Target, holo-[acyl-carrier-protein] synthase from Eubacteriales: MLAGLCRATAIPATRRATGCSVLALNQRGSAMIEIGTDLVLVSRMEKSLQIPGFAERVFSQPERAYCKTTESFAGIFAAKEAYYKALGTGLQLPLNALTVLHDDRGKPYFDGKRSAKLSISHDGDYAVATVLLLE

Starting binder, an 81-residue minibinder: DDIKIVLNGFDAILEELHEALKKAKSAKQILRAGRKAARKLRKAAKKLIKETKVTKKFVYFILDDYLWLARRMTKSTLGIN

The two are predicted to dock like this:
Amino acid sequence: MLAGLCRATAIPATRRATGCSVLALNQRGSAMIEIGTDLVLVSRMEKSLQIPGFAERVFSQPERAYCKTTESFAGIFAAKEAYYKALGTGLQLPLNALTVLHDDRGKPYFDGKRSAKLSISHDGDYAVATVLLLE
Amino acid sequence: DDIKIVLNGFDAILEELHEALKKAKSAKQILRAGRKAARKLRKAAKKLIKETKVTKKFVYFILDDYLWLARRMTKSTLGIN
């Protein structure tokens, strides 16, 4: 968990040709930790949000209702990329099928993904997300 | 509605890239899939300008976003930022 904010996973997961990282975890019966991190420029997200339909294709309705700033959108986008990096699959479409919600304290989490822990940070210029898969 | 036609045209190419990335076995194949998607996106932009009422300027504005997303898909499959 680990090394905090970085552009790449701090601990390499087992790399396999097809789907093998997930299969290896299930076959071993012990907890494996997968880490994903991502960084998104807020200015890039600002540009993307000007495209009609972009927000609807990338973000679910609860996410769009939550986000009040470009930084929030950039954070959620980074969270989705980090999630798929942790899975080892690369980014999966459609992006709006994965939803980031916030609890009563404002802490982000993935809807329906109890084994995934999520952290989002902002720097004004960047949004950074880290995802830890526990299983 | 013509903007939706443009978006759907570009989306089809990203779906194709997505499937190619799932099948790729090497970094060379991943990079090749990304370059092919970029070429197809640019070619599709020229076609969509002719086939829709969306302005050339706005089609290229949308194209730039799809090229950016294609690059992110490629990099995430390689495991890099």

The site combines a hydrophobic patch (target Ile51, Phe54, Phe77, Leu91 and Leu93) with basic residues (Arg44, Lys47, Arg57 and Lys85) and an acidic pair (Asp38 and Glu81). The binder lays its third helix across it, with the first helix alongside. Nothing here is measured: structures and effects on binding are all model predictions. Each mutant carries edits to the parent, the best binder so far.

## Mutant 1

I3V/L69A/M73G trims binder Ile3, which rests on target Pro52; Leu69, which grazes target Phe77 and Leu91; and Met73, which lies against target Leu93. Predicted affinity decreases, and the mutant cannot be placed reliably. Lost hydrophobic surface is a likely cause, and glycine may also loosen the helix.

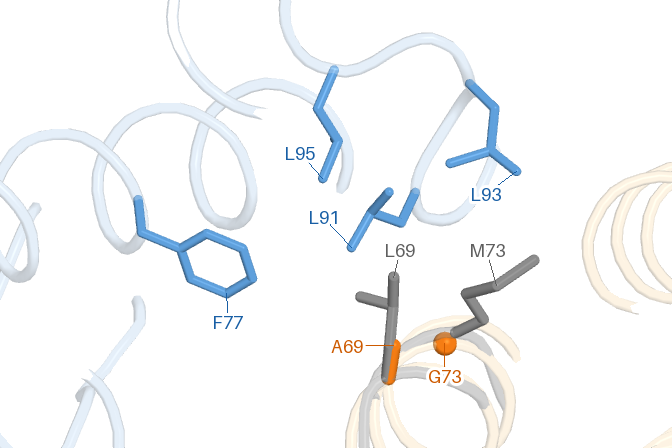
M73G and L69A on the parent's pose near target Phe77, Leu91 and Leu93, with old side chains gray, new ones orange and target residues blue. Only one of the repeated predictions is pictured each time, with dashes for its possible hydrogen bonds; a bond that most other predictions lack is treated as absent in the text.

## Mutant 2

H18E/Y66D/R72D introduces acids. Binder His18 hydrogen-bonds to target Gln92 and contacts Leu93, Tyr66 brushes target Arg57, and Arg72 forms salt bridges with target Asp38 and Glu81. Predicted binding is weaker, with no dependable pose. Asp72 would face like charges, though the other edits may contribute.

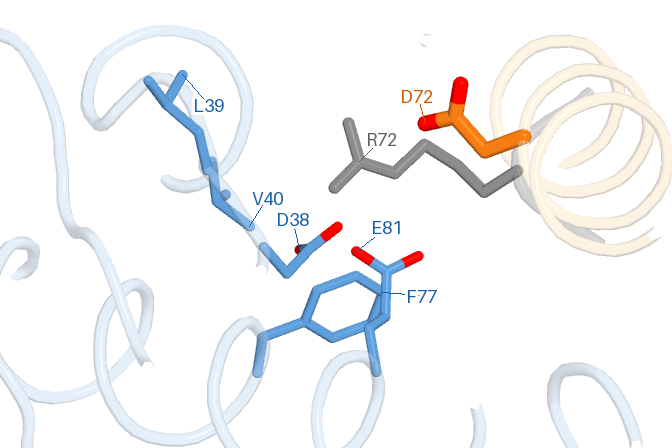
R72D on the parent's pose, with target Asp38, Leu39 and Glu81.

## Mutant 3

E15V/S76A replaces binder Glu15, at the fringe of target Leu93, and Ser76, which sits on target Gly90 and hydrogen-bonds to the Leu91 backbone. The pair is predicted to be harmful, and the pose is uncertain. Losing the serine hydroxyl may release that target loop.

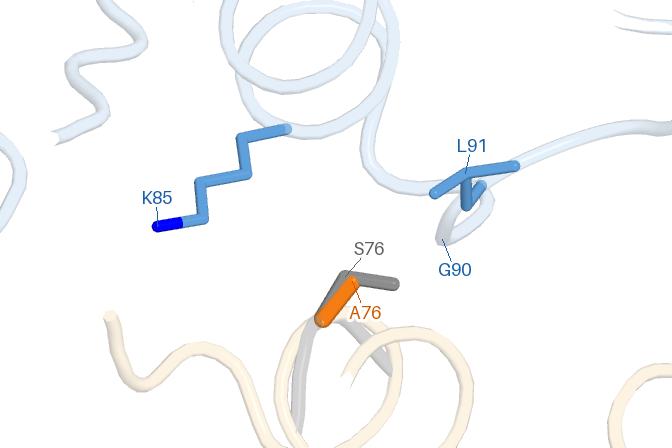
S76A on the parent's pose, beside target Lys85, Gly90 and Leu91.

## Mutant 4

In L7M/N8E/K75R, binder Leu7 only skims target Ile51 and Pro52, Asn8 hydrogen-bonds to target Arg57, and Lys75 has no lasting partner. Predicted affinity increases greatly, and this becomes the parent. Met7 settles against target Ile51 and Arg57, and binder Ser76 gains contact with target Lys85, while Glu8 and Arg75 make no stable contact. Methionine's reach may help, as may extra negative charge near Arg57, but no edit is isolated.

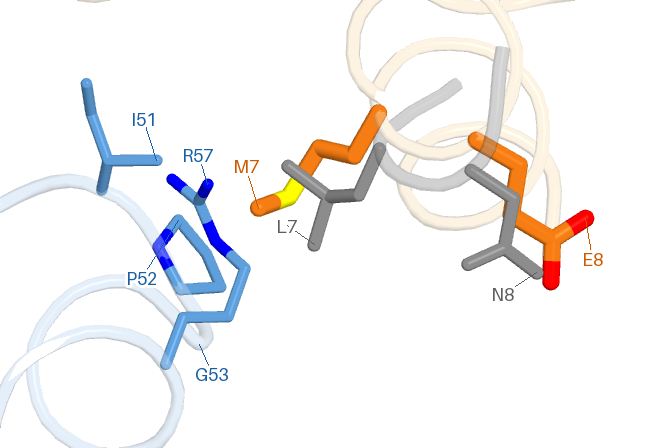
L7M and N8E, with target Ile51, Pro52, Gly53 and Arg57.

## Mutant 5

F58L/D65Y/R72V alters binder Phe58, which lies on target Pro52, the salt-bridging Arg72, and Asp65. This aspartate pairs with target Arg44, hydrogen-bonds to Ser48 and sits against Ile51 and Phe54. Predicted binding is much weaker, and no convincing pose emerges. Tyrosine may be too large here, and valine cannot bridge the target's acids.

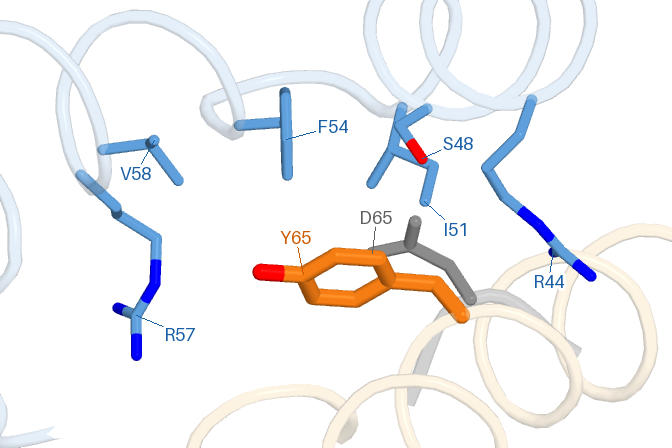
D65Y among target Arg44, Ser48, Ile51 and Phe54.

## Mutant 6

M7L/H18Y/M73L changes binder Met7, on target Ile51 and Arg57; His18, on target Gln92 and Leu93; and Met73, on target Leu91 and Leu93. Predicted affinity is far lower, with the placement unresolved. Branched Leu73 might fit poorly, but the parent's contacts do not identify a cause.

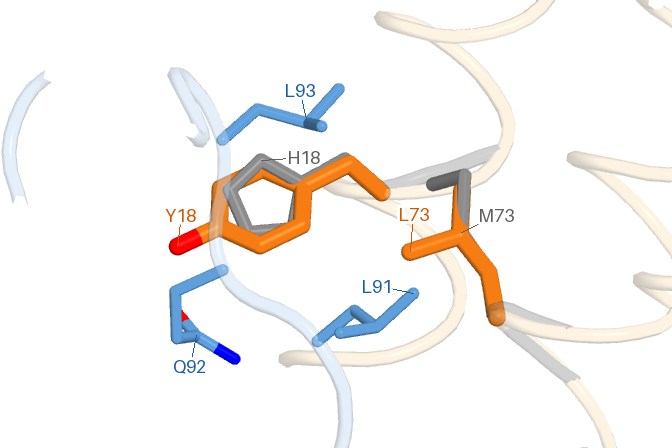
H18Y and M73L on the parent's pose, beside target Leu91, Gln92 and Leu93.

## Mutant 7

H18Y/E51K again replaces the binder histidine that bonds to target Gln92, and reverses the charge of binder Glu51, a second-helix residue with no regular target contact. This is predicted to impair binding severely, leaving no trustworthy pose. Lys51 could act through the fold or overall charge, so the tyrosine cannot simply be blamed.

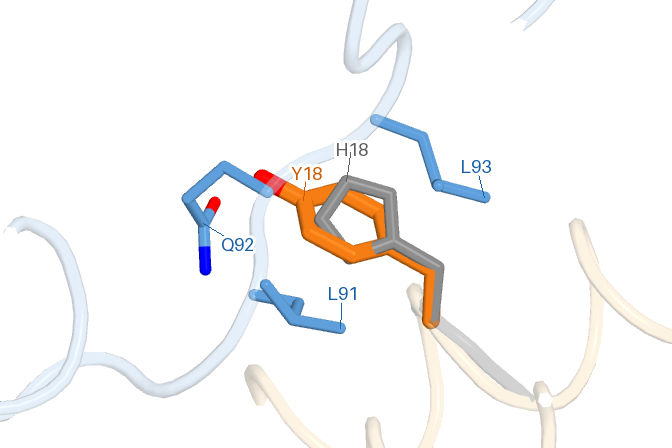
H18Y on the parent's pose, near target Gln92 and Leu93.

## Mutant 8

E15K/L69D edits binder Glu15, near target Leu93, and Leu69, lightly touching target Phe77, Leu91 and Leu95. Predicted affinity decreases sharply, and the pose is undefined. Burying a carboxylate among these hydrophobic side chains is probably costly.

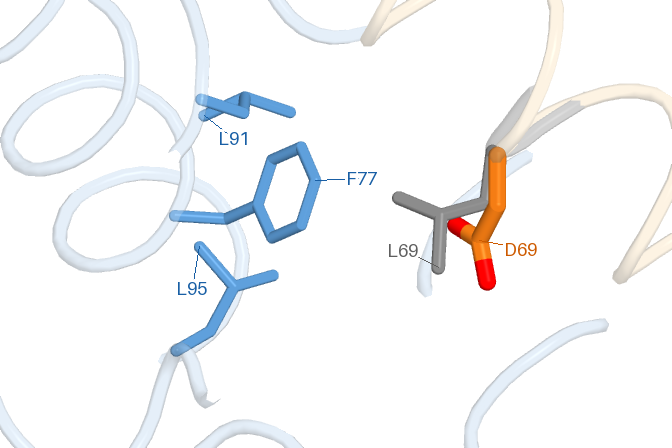
L69D on the parent's pose, facing target Phe77, Leu91 and Leu95.

## Mutant 9

E15T/D65N/S76D changes binder Glu15, beside target Leu93; Asp65, paired with target Arg44; and Ser76, bonded to the target's Leu91 backbone. The combination is predicted to be very harmful and has no reliable pose. Asp76 may crowd the loop and bring charge close to target Glu81; the share of Asn65 is unclear.

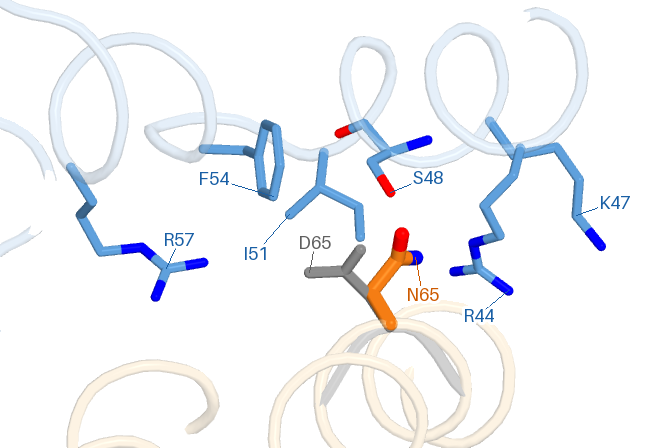
D65N on the parent's pose, with target Arg44, Ser48 and Phe54.

## Mutant 10

H18I/W68D/M73L replaces binder His18 and Met73, both against target Leu93, and Trp68, which lies on target Arg44 and Phe77. Predicted binding is far weaker, and the mutant's position is in doubt. Exchanging a broad indole for a short acid probably leaves the hydrophobic patch poorly covered.

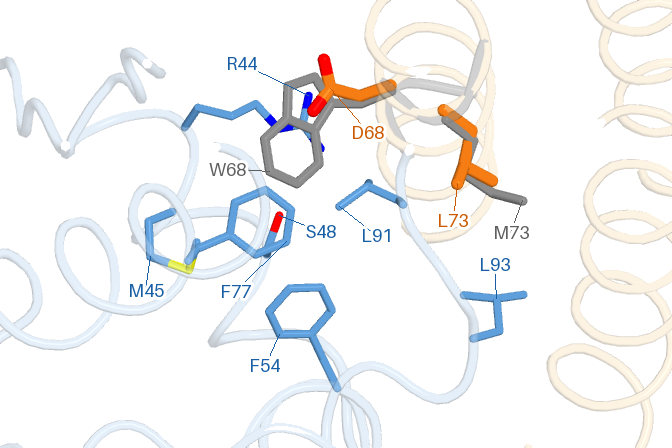
W68D and M73L on the parent's pose, with target Arg44, Phe54, Phe77 and Leu93.

## Mutant 11

H18Y/F61K/D65A changes binder His18, bonded to target Gln92; Phe61, against target Lys47, Gln50 and Ile51; and Asp65, bonded to target Arg44 and Ser48. Predicted affinity is higher, making this the new parent.

Tyr18 rests on target Gln92 and Leu93 without the hydrogen bond, and Lys61 just reaches target Gln50 and Ile51. Ala65 gives up the polar bonds but still contacts target Ser48 and Phe54. Binder Met7 gains target Gly53 and Phe54, and binder Asp11 now lies against target Arg57. Alanine may spare the cost of burying a charge and let the helices seat closer. Tyr18 is evidently tolerated in this combination.

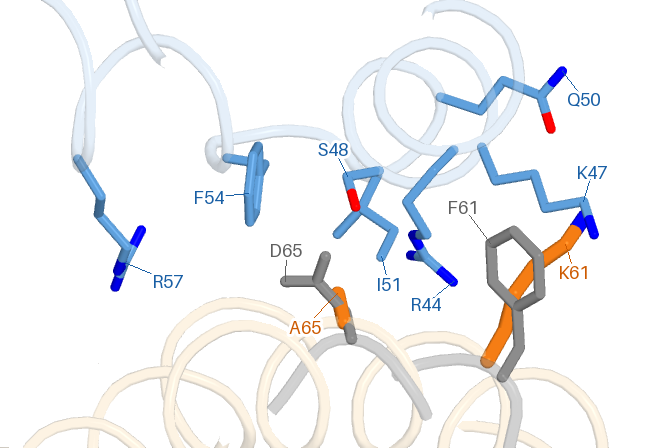
D65A and F61K, with target Arg44, Ser48, Gln50, Ile51 and Phe54.

## Mutant 12

K4E/L41M replaces binder Lys4, which grazes target Arg57, and Leu41, which has no persistent target contact. The pair is predicted to improve binding and is carried forward as the parent. Glu4 forms a salt bridge with target Arg57, while Met41 stays out of the interface. Turning repulsion into attraction is the likeliest reason, though Met41 could affect the fold.

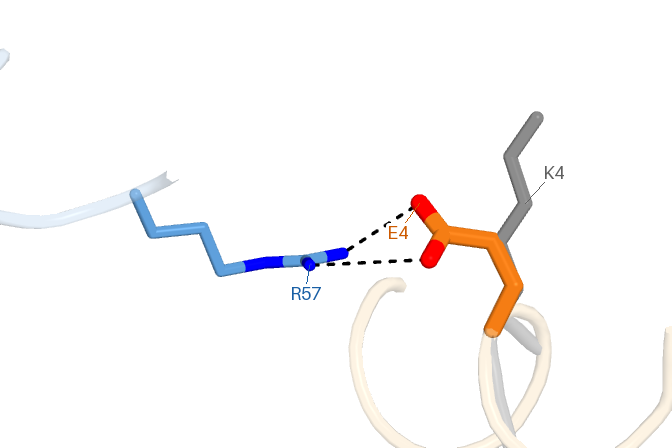
K4E beside target Arg57.

## Mutant 13

L14N/A65Q/S76L edits binder Leu14, at the edge of target Leu93; Ala65, on target Ser48 and Phe54; and Ser76, now nestled against target Glu81, Lys85 and Gly90. Predicted affinity decreases steeply, with no credible pose. Both Gln65 and Leu76 probably need more room than is available.

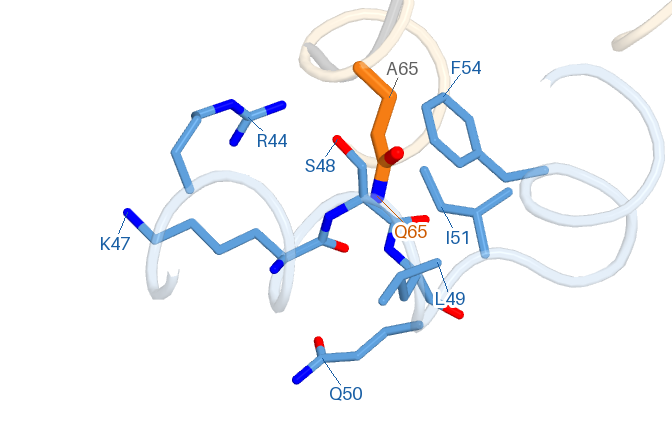
A65Q on the parent's pose, near target Ser48, Ile51 and Phe54.

## Mutant 14

S76K/T77L/N81H changes the loop-bonding binder Ser76; Thr77, which skims target Thr89 and Gly90; and Asn81, loosely near target Asp38, Glu81 and Lys85. Predicted binding is much weaker and the pose unsettled. Lys76 would lose the hydroxyl and put a long cation beside target Lys85, which may explain it.

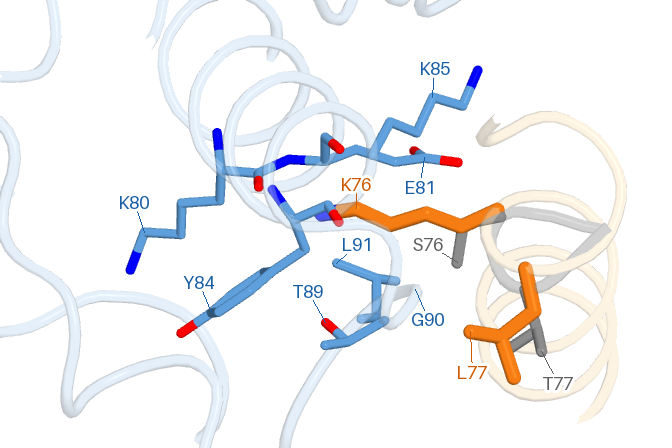
S76K and T77L on the parent's pose, with target Glu81, Lys85, Thr89 and Gly90.

## Mutant 15

D11Y/K22E/R72M replaces binder Asp11, paired with target Arg57; Lys22, which has no fixed partner; and Arg72, paired with target Asp38 and Glu81. These edits are predicted to be strongly harmful, and placement is unreliable. Removing charge pairing on both sides of the site is a plausible cause.

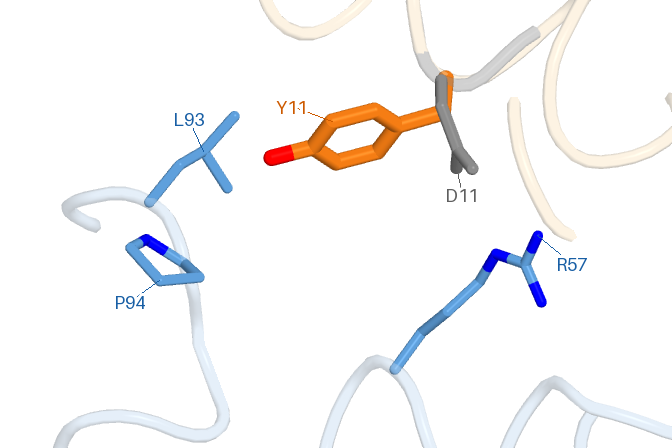
D11Y on the parent's pose, with target Arg57, Leu93 and Pro94.

## Mutant 16

D11E/L14F/N81W enlarges binder Asp11, on target Arg57; Leu14, near target Leu93; and Asn81, near target Lys85. Predicted affinity is far lower, and the binder shifts position. Glu11 and Trp81 find no stable partner, and Phe14 merely brushes target Val128. Binder Glu4, Met7 and Lys61 lose their links to target Arg57, Gly53 and Gln50, respectively. The added bulk may not fit the original pose.

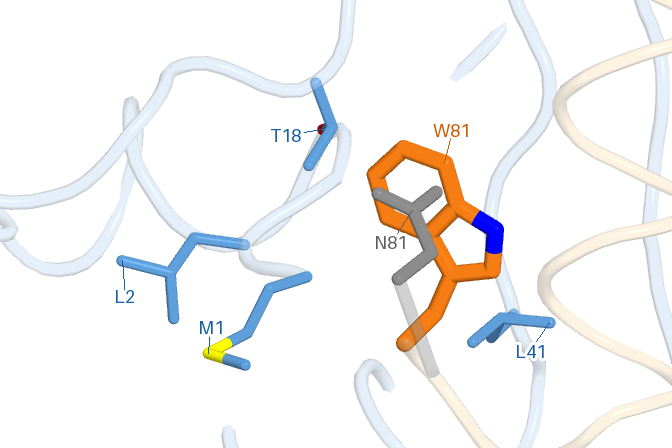
N81W with the parent laid onto the new pose, showing target Met1, Leu2, Thr18 and Leu41.

## Mutant 17

L14R/I62V/T77A changes binder Leu14, bordering target Leu93; Ile62, against target Ile51; and Thr77, bordering target Thr89 and Gly90. The set is predicted to impair binding greatly, without a clear pose. Arg14 may disturb hydrophobic packing, and Val62 offers less surface.

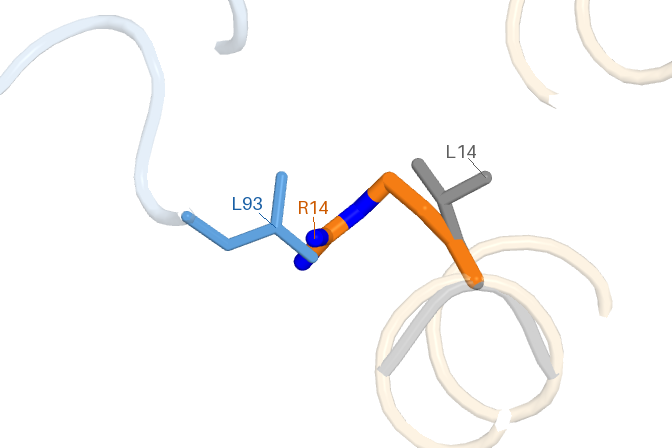
L14R on the parent's pose, next to target Leu93.

## Mutant 18

M7L/Y18H/A65T edits binder Met7, on target Ile51, Gly53, Phe54 and Arg57; Tyr18, on target Gln92 and Leu93; and Ala65, on target Ser48 and Phe54. The combination is predicted to be harmless, with about the same affinity, and the parent stays.

Leu7 keeps only target Gly53 and Arg57, and binder Arg72 loses target Phe77. However, His18 regains its hydrogen bond to target Gln92, and Thr65 adds one to target Arg44. These gains may offset the lost packing.

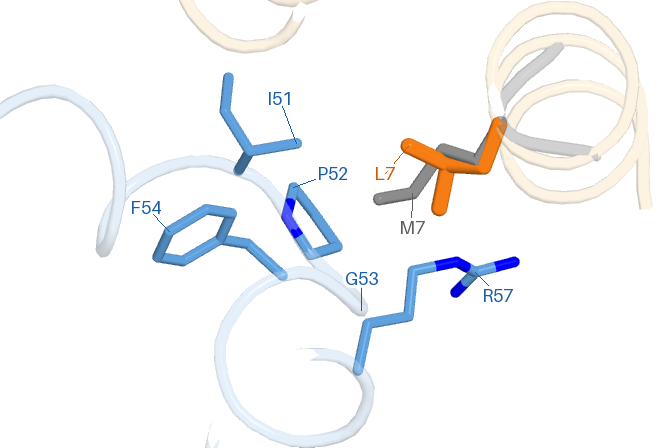
M7L, with target Ile51, Gly53, Phe54 and Arg57.

## The resulting design

The best design is mutant 12, which carries K4E/L7M/N8E/H18Y/L41M/F61K/D65A/K75R. Its predicted binding is much stronger than the starting binder's, and its modelled interface is confident.

Final sequence: DDIEIVMEGFDAILEELYEALKKAKSAKQILRAGRKAARKMRKAAKKLIKETKVTKKFVYKILDAYLWLARRMTRSTLGIN

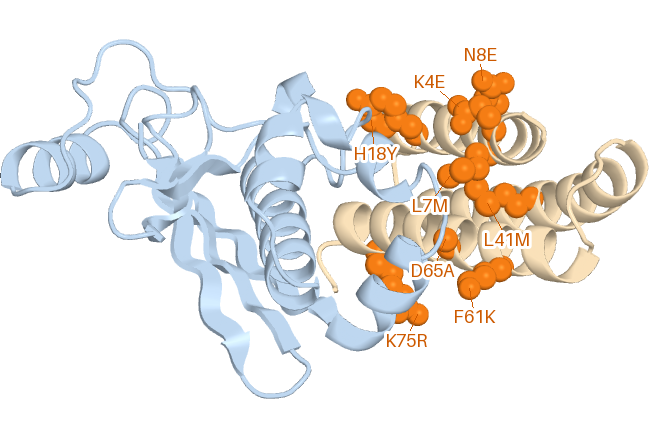
The final complex, with the target pale blue, the binder pale orange and side chains that differ from the start as orange spheres.

## What the target wants

The predictions favor a hydrophobic center flanked by matched charges, although grouped edits leave individual contributions uncertain. Binder Trp68 and Leu69 cover target Phe54 and Phe77, Met73 covers target Leu91 and Leu93, and Phe58, Ile62 and Met7 surround the target's Ile51–Phe54 stretch. Binder position 65 appears to suit a small residue, alanine or threonine, while position 18 accepts histidine or tyrosine, depending on the accompanying edits.

Around that center, the predictions favor binder Glu4 and Asp11 facing target Arg57, Asp64 facing target Arg44, and Arg72 bridging target Asp38 and Glu81. Binder Ser76 supplies a small hydrogen-bonding side chain for the target's Leu91 backbone. Every mutant that replaces Arg72 or Ser76 has lower predicted affinity. The other changes to avoid appear to be acids at binder positions 68 and 69, bulk at 65, and replacing Leu14 or Met73.